Side-chain swaps in a minibinder for a nuclear transport factor 2 family protein

The target is a nuclear transport factor 2 family protein from Vulcaniibacterium thermophilum.

Target sequence: MEADAWSLEQALWTGGVETYERTLAPRALTVVPAERGLLDRAATMDAIRSAPRWSRVEMLERRDMRPRADIIVLAYRAEATREDGDAYRAWCSSVYVRERDGWRLALHQQTPLPKP

Starting binder sequence: EEEEEEEEEEEEREEEAYEILSLVFELIFRNVERFARRQEERGGGNEEEFREGFDELFELFYRIFGNDEEEFEEFLEEQARRDSFLAEFLARRR

The two are predicted to dock like this:
């Protein structure tokens, strides 16, 4: 399914190590409110190994664009919750690049929103 | 005339795409600037790792612009007009 970038994005929010291993590009970068600001692929995997998973995410105000045949950019507002009811809101964007057998996440960023 | 309309729609999509990329870049650099300031307050530096991450980010955006150096540099100059941290950072890379 070619419109699968949004499906991949959804799976990454709730998925664990195996989901990330299949989806991250070799030189994937993650930009989150963390001590360093930029995480390479290995650091992203380490963070996923130690973090509880989100049980639900809604992706709102979605926009996507395809600047190149092999690149898709997503932008959206995430509203995610954990099993314990903890909630998180952020403006997010992702860049997917086309590889032989599918799209891979090359960049993901989150800019947290203040709690309502 | 239909070709003209298609070209106008393509130009509008390209302009909207540019605006999305500008927003994405801005959001990324707000995070990066914040963390760079924290590093300075702590008196120390993962400067090498920070620099390497930046190089990877710039390569990805360069690819987004089709490896068109002129177009990518123009994009960076526009972003630097809005962000003095980025302007200084780009000056150091030359």
């Amino acid at each position: 399914m070619e419109a699968d970038a949004w499906s991949l994005e959804q799976a990454l929010w709730t998925g664990g190590v195996e989901t990330y291993e299949r989806t991250l590009a070799p030189r994937a970068l993650t930009v989150v409110p963390a001590e360093r600001g930029l995480l390479d692929r290995a650091a992203t995997m380490d963070a996923i190994r130690s973090a509880p998973r989100w049980s639900r995410v809604e992706m709102l105000e979605r926009r996507d664009m395809r600047p190149r045949a092999d690149i898709i950019v997503l932008a959206y507002r995430a509203e995610a919750t954990r099993e314990d009811g903890d909630a998180y809101r952020a403006w997010c964007s992702s860049v997917y690049v086309r590889e032989r057998d599918g799209w891979r996440l090359a960049l993901h960023q989150q800019t947290p929103l203040p709690k309502p | 005339e239909e070709e003209e309309e298609e070209e106008e729609e393509e130009e509008e999509r390209e302009e909207e795409a540019y605006e999305i990329l500008s927003l994405v870049f801005e959001l990324i650099f707000r995070n990066v600037e914040r963390f760079a300031r924290r590093q300075e307050e702590r008196g120390g530096g993962n400067e090498e790792e920070f620099r390497e991450g930046f190089d990877e980010l710039f390569e990805l955006f360069y690819r987004i612009f089709g490896n068109d150096e002129e177009e990518f540099e123009e994009f960076l100059e526009e972003q630097a007009r809005r962000d003095s941290f980025l302007a200084e950072f780009l000056a150091r890379r030359r």

All structures and outcomes described here are computational predictions, and none comes from an experiment.

Round 1 makes four swaps in the binder, Glu49Leu, Glu56Tyr, Phe65Arg and Gly66Asn, and the modelled interaction gets much weaker. In the parent sequence, Glu56 on the second helix rests against target Leu29, while Glu49 grazes target Arg36 and Phe65 and Gly66 graze target Arg68. The variant cannot be placed reliably on the target, so the loss cannot be traced to one swap. The parent sequence stays.

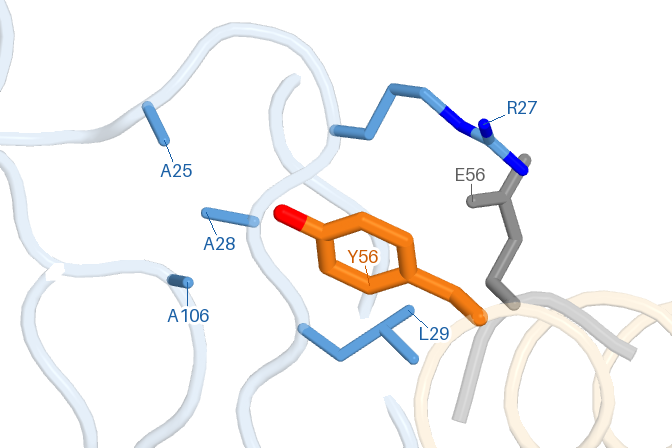
Glu56Tyr near target Arg27, Leu29 and Ala106, with the old side chain in gray, the new one in orange and target residues in blue. Here and below, any dashes link polar atoms that lie close in one sampled model; a bond that most other predictions lack is treated as absent in the text.

Round 2 tries Leu27Thr, which is predicted to be neutral and is not kept. Leu27, on the binder's first helix, lies against target Trp91, Gln109 and Thr111, and the smaller threonine retains only Gln109. Elsewhere, binder Ile28 gains contact with target Leu107, and binder Arg42 loses its salt bridge to target Glu35. Either these changes offset each other or the leucine contributes little.

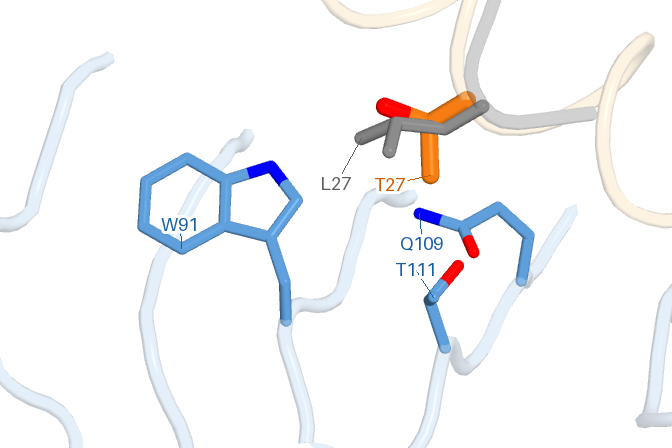
Leu27Thr with target Trp91, Gln109 and Thr111.

In round 3, Ile64Tyr is predicted to weaken binding severely. Ile64, on the binder's second helix, fits against target Pro67, Ile71 and Val95, and its backbone hydrogen-bonds to target Arg68. With tyrosine, no dependable binding mode emerges. This nonpolar patch probably suits the compact, branched isoleucine and cannot accommodate a long ring with a polar tip. Isoleucine stays.

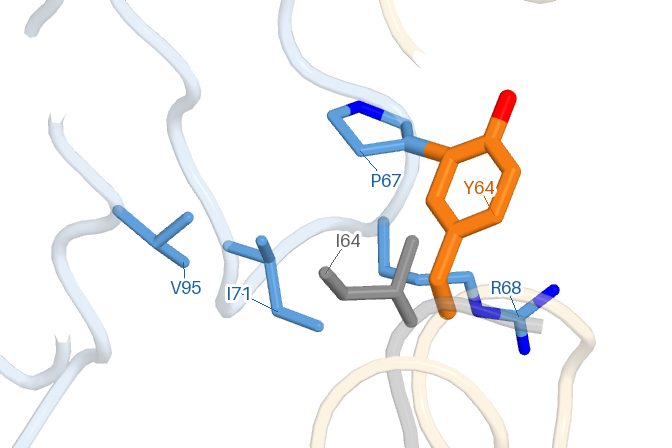
Ile64Tyr among target Pro67, Arg68, Ile71 and Val95.

Round 4 introduces Glu59Asp, and predicted binding is essentially unchanged. Glu59 on the binder's second helix forms a salt bridge with Arg27 in a target loop. Aspartate has the same charge but is one carbon shorter, and it makes no lasting contact. The bridge therefore appears dispensable, as exposed ion pairs often are. The swap is not adopted.

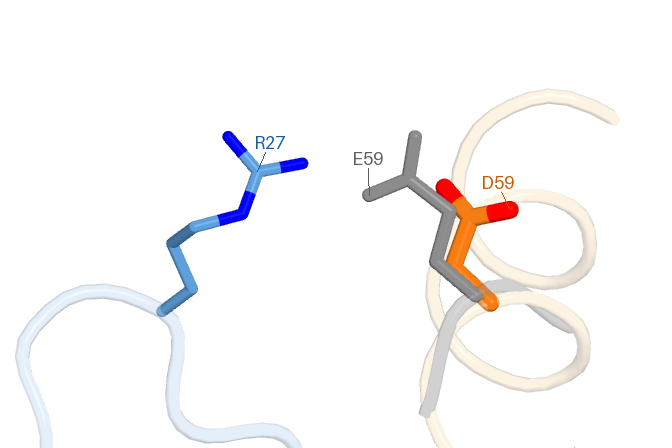
Glu59Asp beside target Arg27.

Round 5 combines Val32Arg, Gln39Asn, Glu49Asp and Glu71Gln, a set that is expected to hurt greatly and is dropped. Binder Gln39 and Glu49 only brush target Glu35 and Arg36, respectively, and their shorter replacements lose that touch. Binder positions 32 and 71 have no consistent target contact before or after. These small differences do not explain so large a loss.

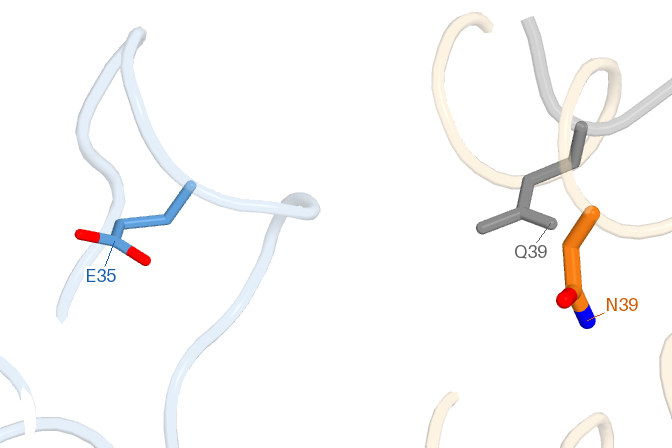
Gln39Asn near target Glu35.

With Leu60Val in round 6, the binder is predicted to bind far worse. Leu60 projects from its second helix onto Val95, Ala106 and Leu107, a hydrophobic patch on the target's strands. Valine keeps Val95 and Leu107 but no longer reaches Ala106, and a new contact between binder Ile28 and target Leu107 does not compensate. The shorter side chain probably leaves the patch underfilled, and valine is also less favorable in a helix. Leucine is retained.

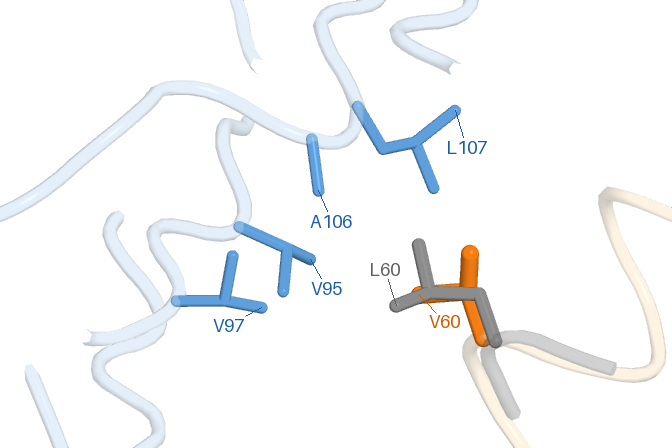
Leu60Val against target Val95, Val97, Ala106 and Leu107.

Round 7 pairs Gln39Leu with Arg63Ala, and the modelled interaction gets weaker. Binder Arg63, on the second helix, does two jobs: its charged tip pairs with target Asp70, and it also lies along target Ile71 and Val97. Alanine merely skims target Arg68 and Ile71. Binder position 39 loses only its faint contact with target Glu35, so removing the arginine is the likelier cause, although it is not tested alone. Neither swap is kept.

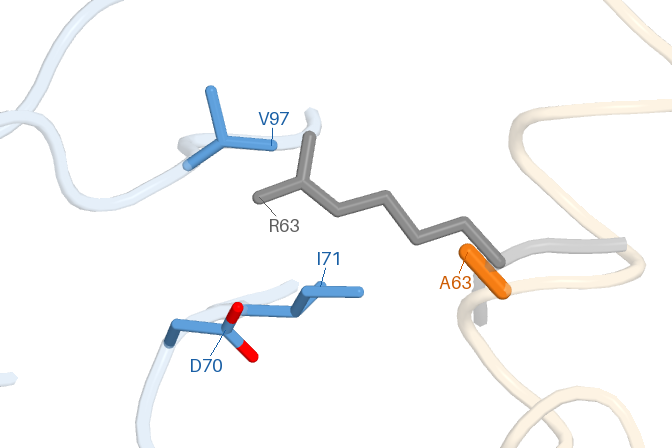
Arg63Ala with target Asp70, Ile71 and Val97.

Round 8 brings Glu16Lys, Ile20Val, Leu21Lys and Leu60Phe, which together are predicted to be strongly deleterious. In the parent sequence, Glu16 grazes target Arg63, Ile20 lies against target Arg63 and Met65, and Leu21 also meets Met65. The variant has no trustworthy placement and is discarded. A charge beside the target's methionine, a smaller residue at binder position 20 or a bulky ring in the Leu60 site could each contribute.

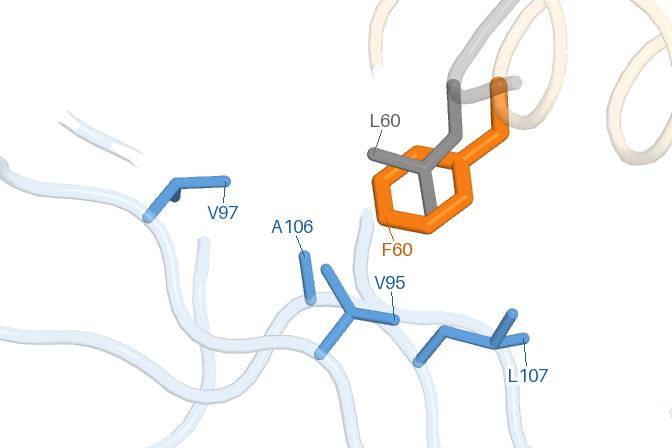
Leu60Phe among target Val95, Val97, Ala106 and Leu107.

The swap in round 9, Leu57Ile, is expected neither to help nor to hurt. Both residues reach from the binder's second helix to target Leu107. They match in size and hydrophobicity, so this contact seems to tolerate a change in branching. The parent sequence keeps leucine.

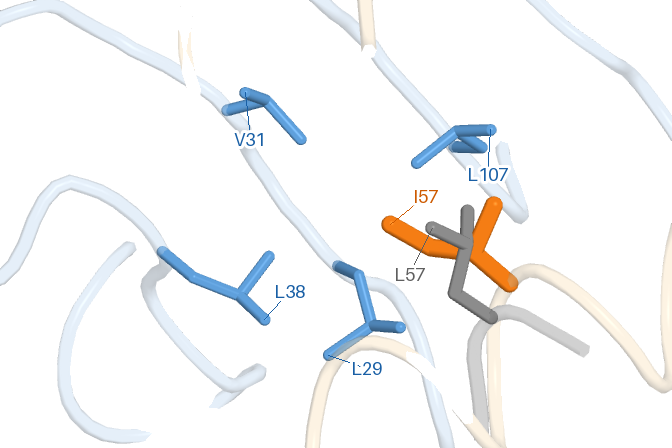
Leu57Ile near target Leu29, Val31, Leu38 and Leu107.

Round 10 applies Arg42Ile, Leu57Ala, Leu60His and Ile64Leu, and the variant is predicted to bind much worse. The original binder residues supply the salt bridge to target Glu35 and the nonpolar contacts running from target Leu107 through Val95 to Pro67. How the variant would sit on the target is uncertain. Disturbing three adjacent turns of the second helix, including placing a polar histidine on the hydrophobic patch, is a plausible cause, but the effects cannot be separated. The set is rejected.

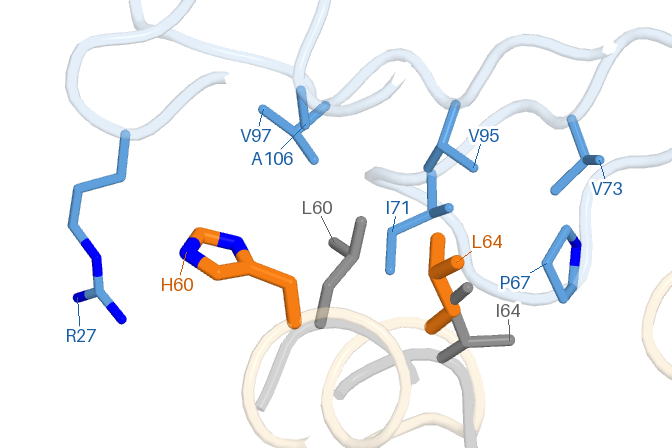
Leu60His and Ile64Leu, with the variant superimposed on the earlier design's pose, near target Pro67, Ile71, Val95 and Ala106.

In round 11, Ala17Glu is predicted to strengthen binding. This position on the binder's first helix touches target Met65 both before and after the swap. Glutamate's longer carbon stem may cover more of the methionine while its charge stays in water, but no new partner appears to account for the gain. The variant becomes the parent sequence.

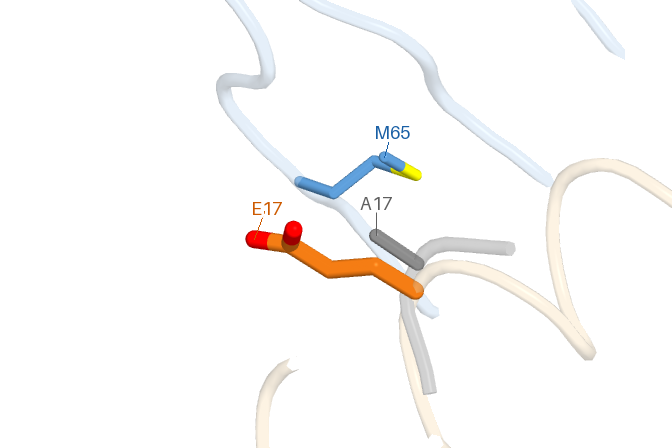
Ala17Glu against target Met65.

Round 12 tests Glu16Lys alone, and the modelled interaction stays about the same. Binder Glu16 only brushes target Arg63, and lysine makes no persistent contact, while binder Phe54 picks up target Leu38. Tolerance of a charge reversal suggests that position 16 is peripheral, and that this swap was probably not the main problem in round 8. It is not carried forward.

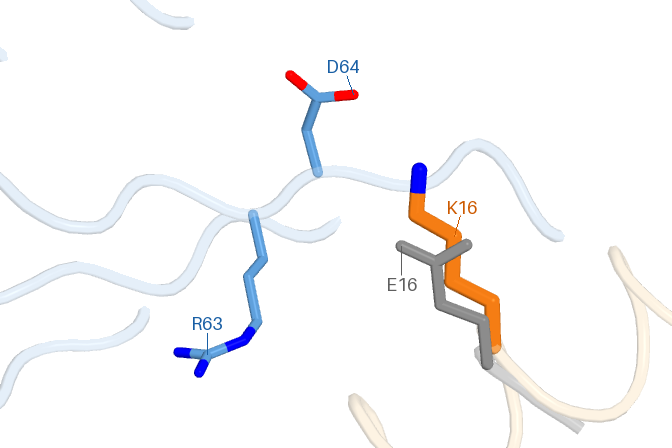
Glu16Lys near target Arg63 and Asp64.

Round 13 joins Leu21Tyr, Gln39Met, Glu56Asp and Leu57Phe, and the combination is predicted to weaken binding sharply. Binder Tyr21 extends beyond target Met65 to Pro67 and Val73, Asp56 preserves the salt bridge that Glu56 now makes with target Arg27, and Phe57 still meets target Leu107. Binder Met39 loses a faint touch on target Glu35. Elsewhere, binder Glu16 pairs with target Arg63 and binder Phe54 meets target Leu38, but binder Ile64 loses target Val95. The larger rings may nudge the second helix out of place, which would show how a design can add contacts yet fit less well. The parent sequence is unchanged.

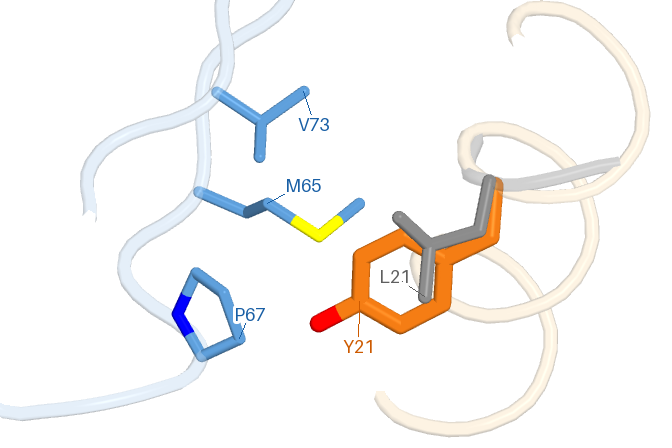
Leu21Tyr with target Met65, Pro67 and Val73.

Round 14 makes Leu23Glu and Leu86Val, and the pair is expected to help. Leu23 on the binder's first helix hardly reaches target Arg63, whereas glutamate forms a salt bridge with it. Position 86, on the binder's fourth helix, has no regular target contact with either residue, and binder Phe54 again gains target Leu38. Matching an acid to the arginine is the likeliest source of the gain, though neither swap is isolated. Both enter the parent sequence.

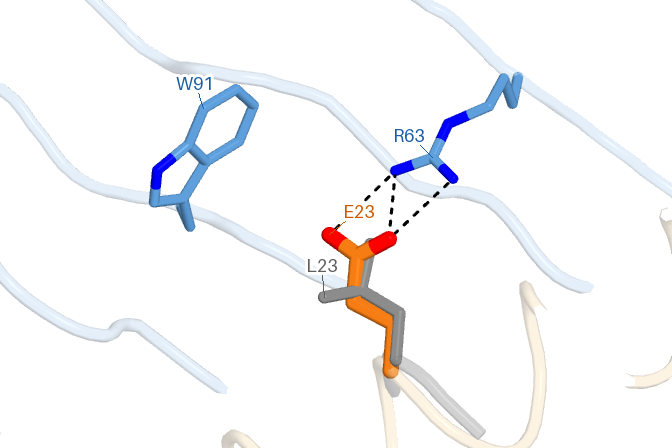
Leu23Glu near target Arg63 and Trp91.

In round 15, Leu27Ala leaves predicted binding about where it was. Binder Leu27 contacts target Trp91, Gln109 and Thr111, with a backbone hydrogen bond to Thr111, and alanine keeps only Gln109. As with threonine in round 2, shrinking this side chain costs little, which suggests that it is not an anchor. Leucine remains.

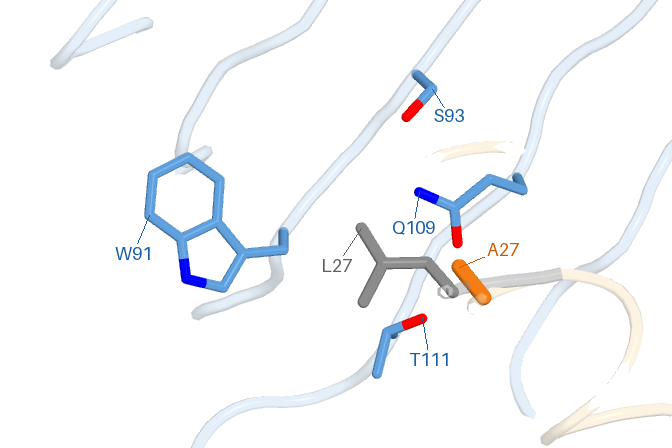
Leu27Ala with target Trp91, Ser93, Gln109 and Thr111.

Round 16 combines Ile20Phe, Asn31Glu, Glu56Leu and Gly66Ala, and the modelled interaction gets stronger. Binder Phe20 keeps target Arg63 and Met65 and spreads onto Asp64, Val73 and Ala75. Binder Glu31 gives up the asparagine's hydrogen bond to the backbone of target Gln110, but retains target Val31 and the hydrogen bond to Thr111, and lies along target Gln109, Gln110 and Thr111. Binder Leu56 trades the salt bridge to target Arg27 for nonpolar contact with Leu107, while keeping Leu29. Binder Ala66, like the glycine, only grazes target Arg68.

Nearby, binder Val24 gains target Val73 and binder Phe35 gains target Leu38, while binder Leu27 loses target Gln109 and Thr111 and binder Ile28 loses target Val31. Fuller coverage of the target's strands plausibly explains the gain, but no single swap can be credited. All four are carried forward.

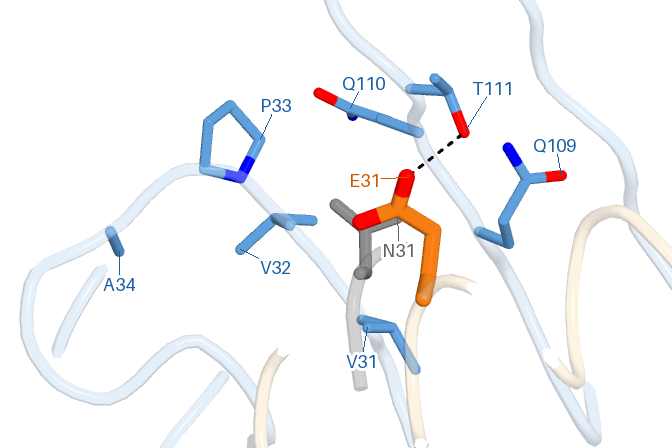
Asn31Glu with target Val31, Gln109, Gln110 and Thr111.

Round 17 tries Ile28Thr with Arg38Leu, and the pair is predicted to be deleterious. Binder Thr28 still meets target Leu107 and Gln109, as the isoleucine does, and binder position 38 has no stable target contact in either form. Binder Leu56 shifts from target Leu107 toward Arg27, and binder Glu31 loses target Gln109. A smaller, polar residue beside the target's leucine may loosen the local fit, although an effect of Arg38Leu cannot be excluded. Neither is adopted.

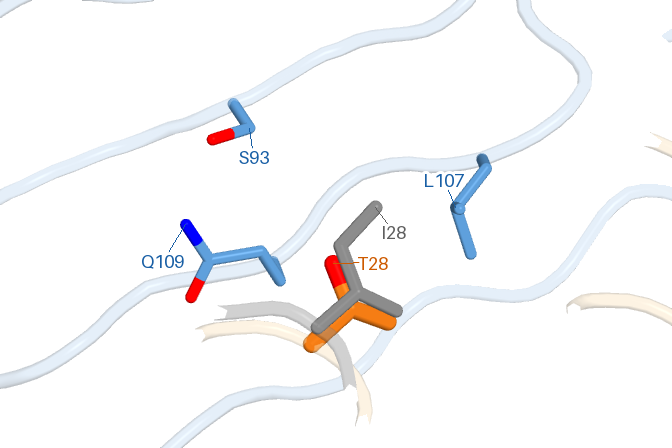
Ile28Thr near target Ser93, Leu107 and Gln109.

The best design overall is the parent sequence from round 16, carrying Ala17Glu, Ile20Phe, Leu23Glu, Asn31Glu, Glu56Leu, Gly66Ala and Leu86Val. It is predicted to bind far better than the starting binder, and its interface is modelled with confidence.

Final binder sequence: EEEEEEEEEEEEREEEEYEFLSEVFELIFREVERFARRQEERGGGNEEEFREGFDLLFELFYRIFANDEEEFEEFLEEQARRDSFVAEFLARRR

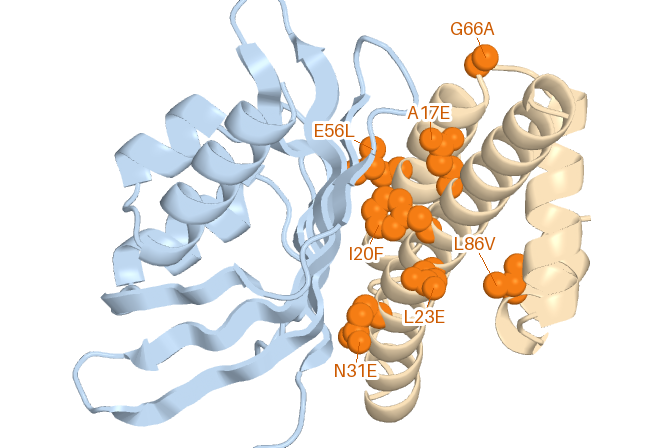
The whole final complex, with the target in pale blue, the binder in pale orange and side chains that differ from the start as orange spheres.

For this target, the predictions favor two helices that lay well-fitted hydrophobic side chains across its strands. The clearest requirements are on the binder's second helix: leucine at 60 against target Val95, Ala106 and Leu107, and isoleucine at 64 beside target Pro67 and Ile71. Leucine at binder position 56, leucine or isoleucine at 57 and isoleucine at 28 surround target Leu107. On the first helix, the favored design has phenylalanine at 20 over target Met65, Val73 and Ala75, supported by binder Leu21 and Val24.

Around this core, the predictions favor binder glutamates at 17 beside target Met65, at 23 opposite target Arg63 and at 31 by target Thr111, along with a binder arginine at 63 facing target Asp70. Of these, only Glu17 is supported by a single swap. Binder positions 16, 27 and 59 tolerate the replacements tried. The changes to avoid are shrinking binder Leu60 and placing tyrosine at 64. On the weaker evidence of combined swaps, the predictions also disfavor rings at binder positions 21, 57 and 60, polar residues at 21, 28 and 60, and removal of the binder's Arg63.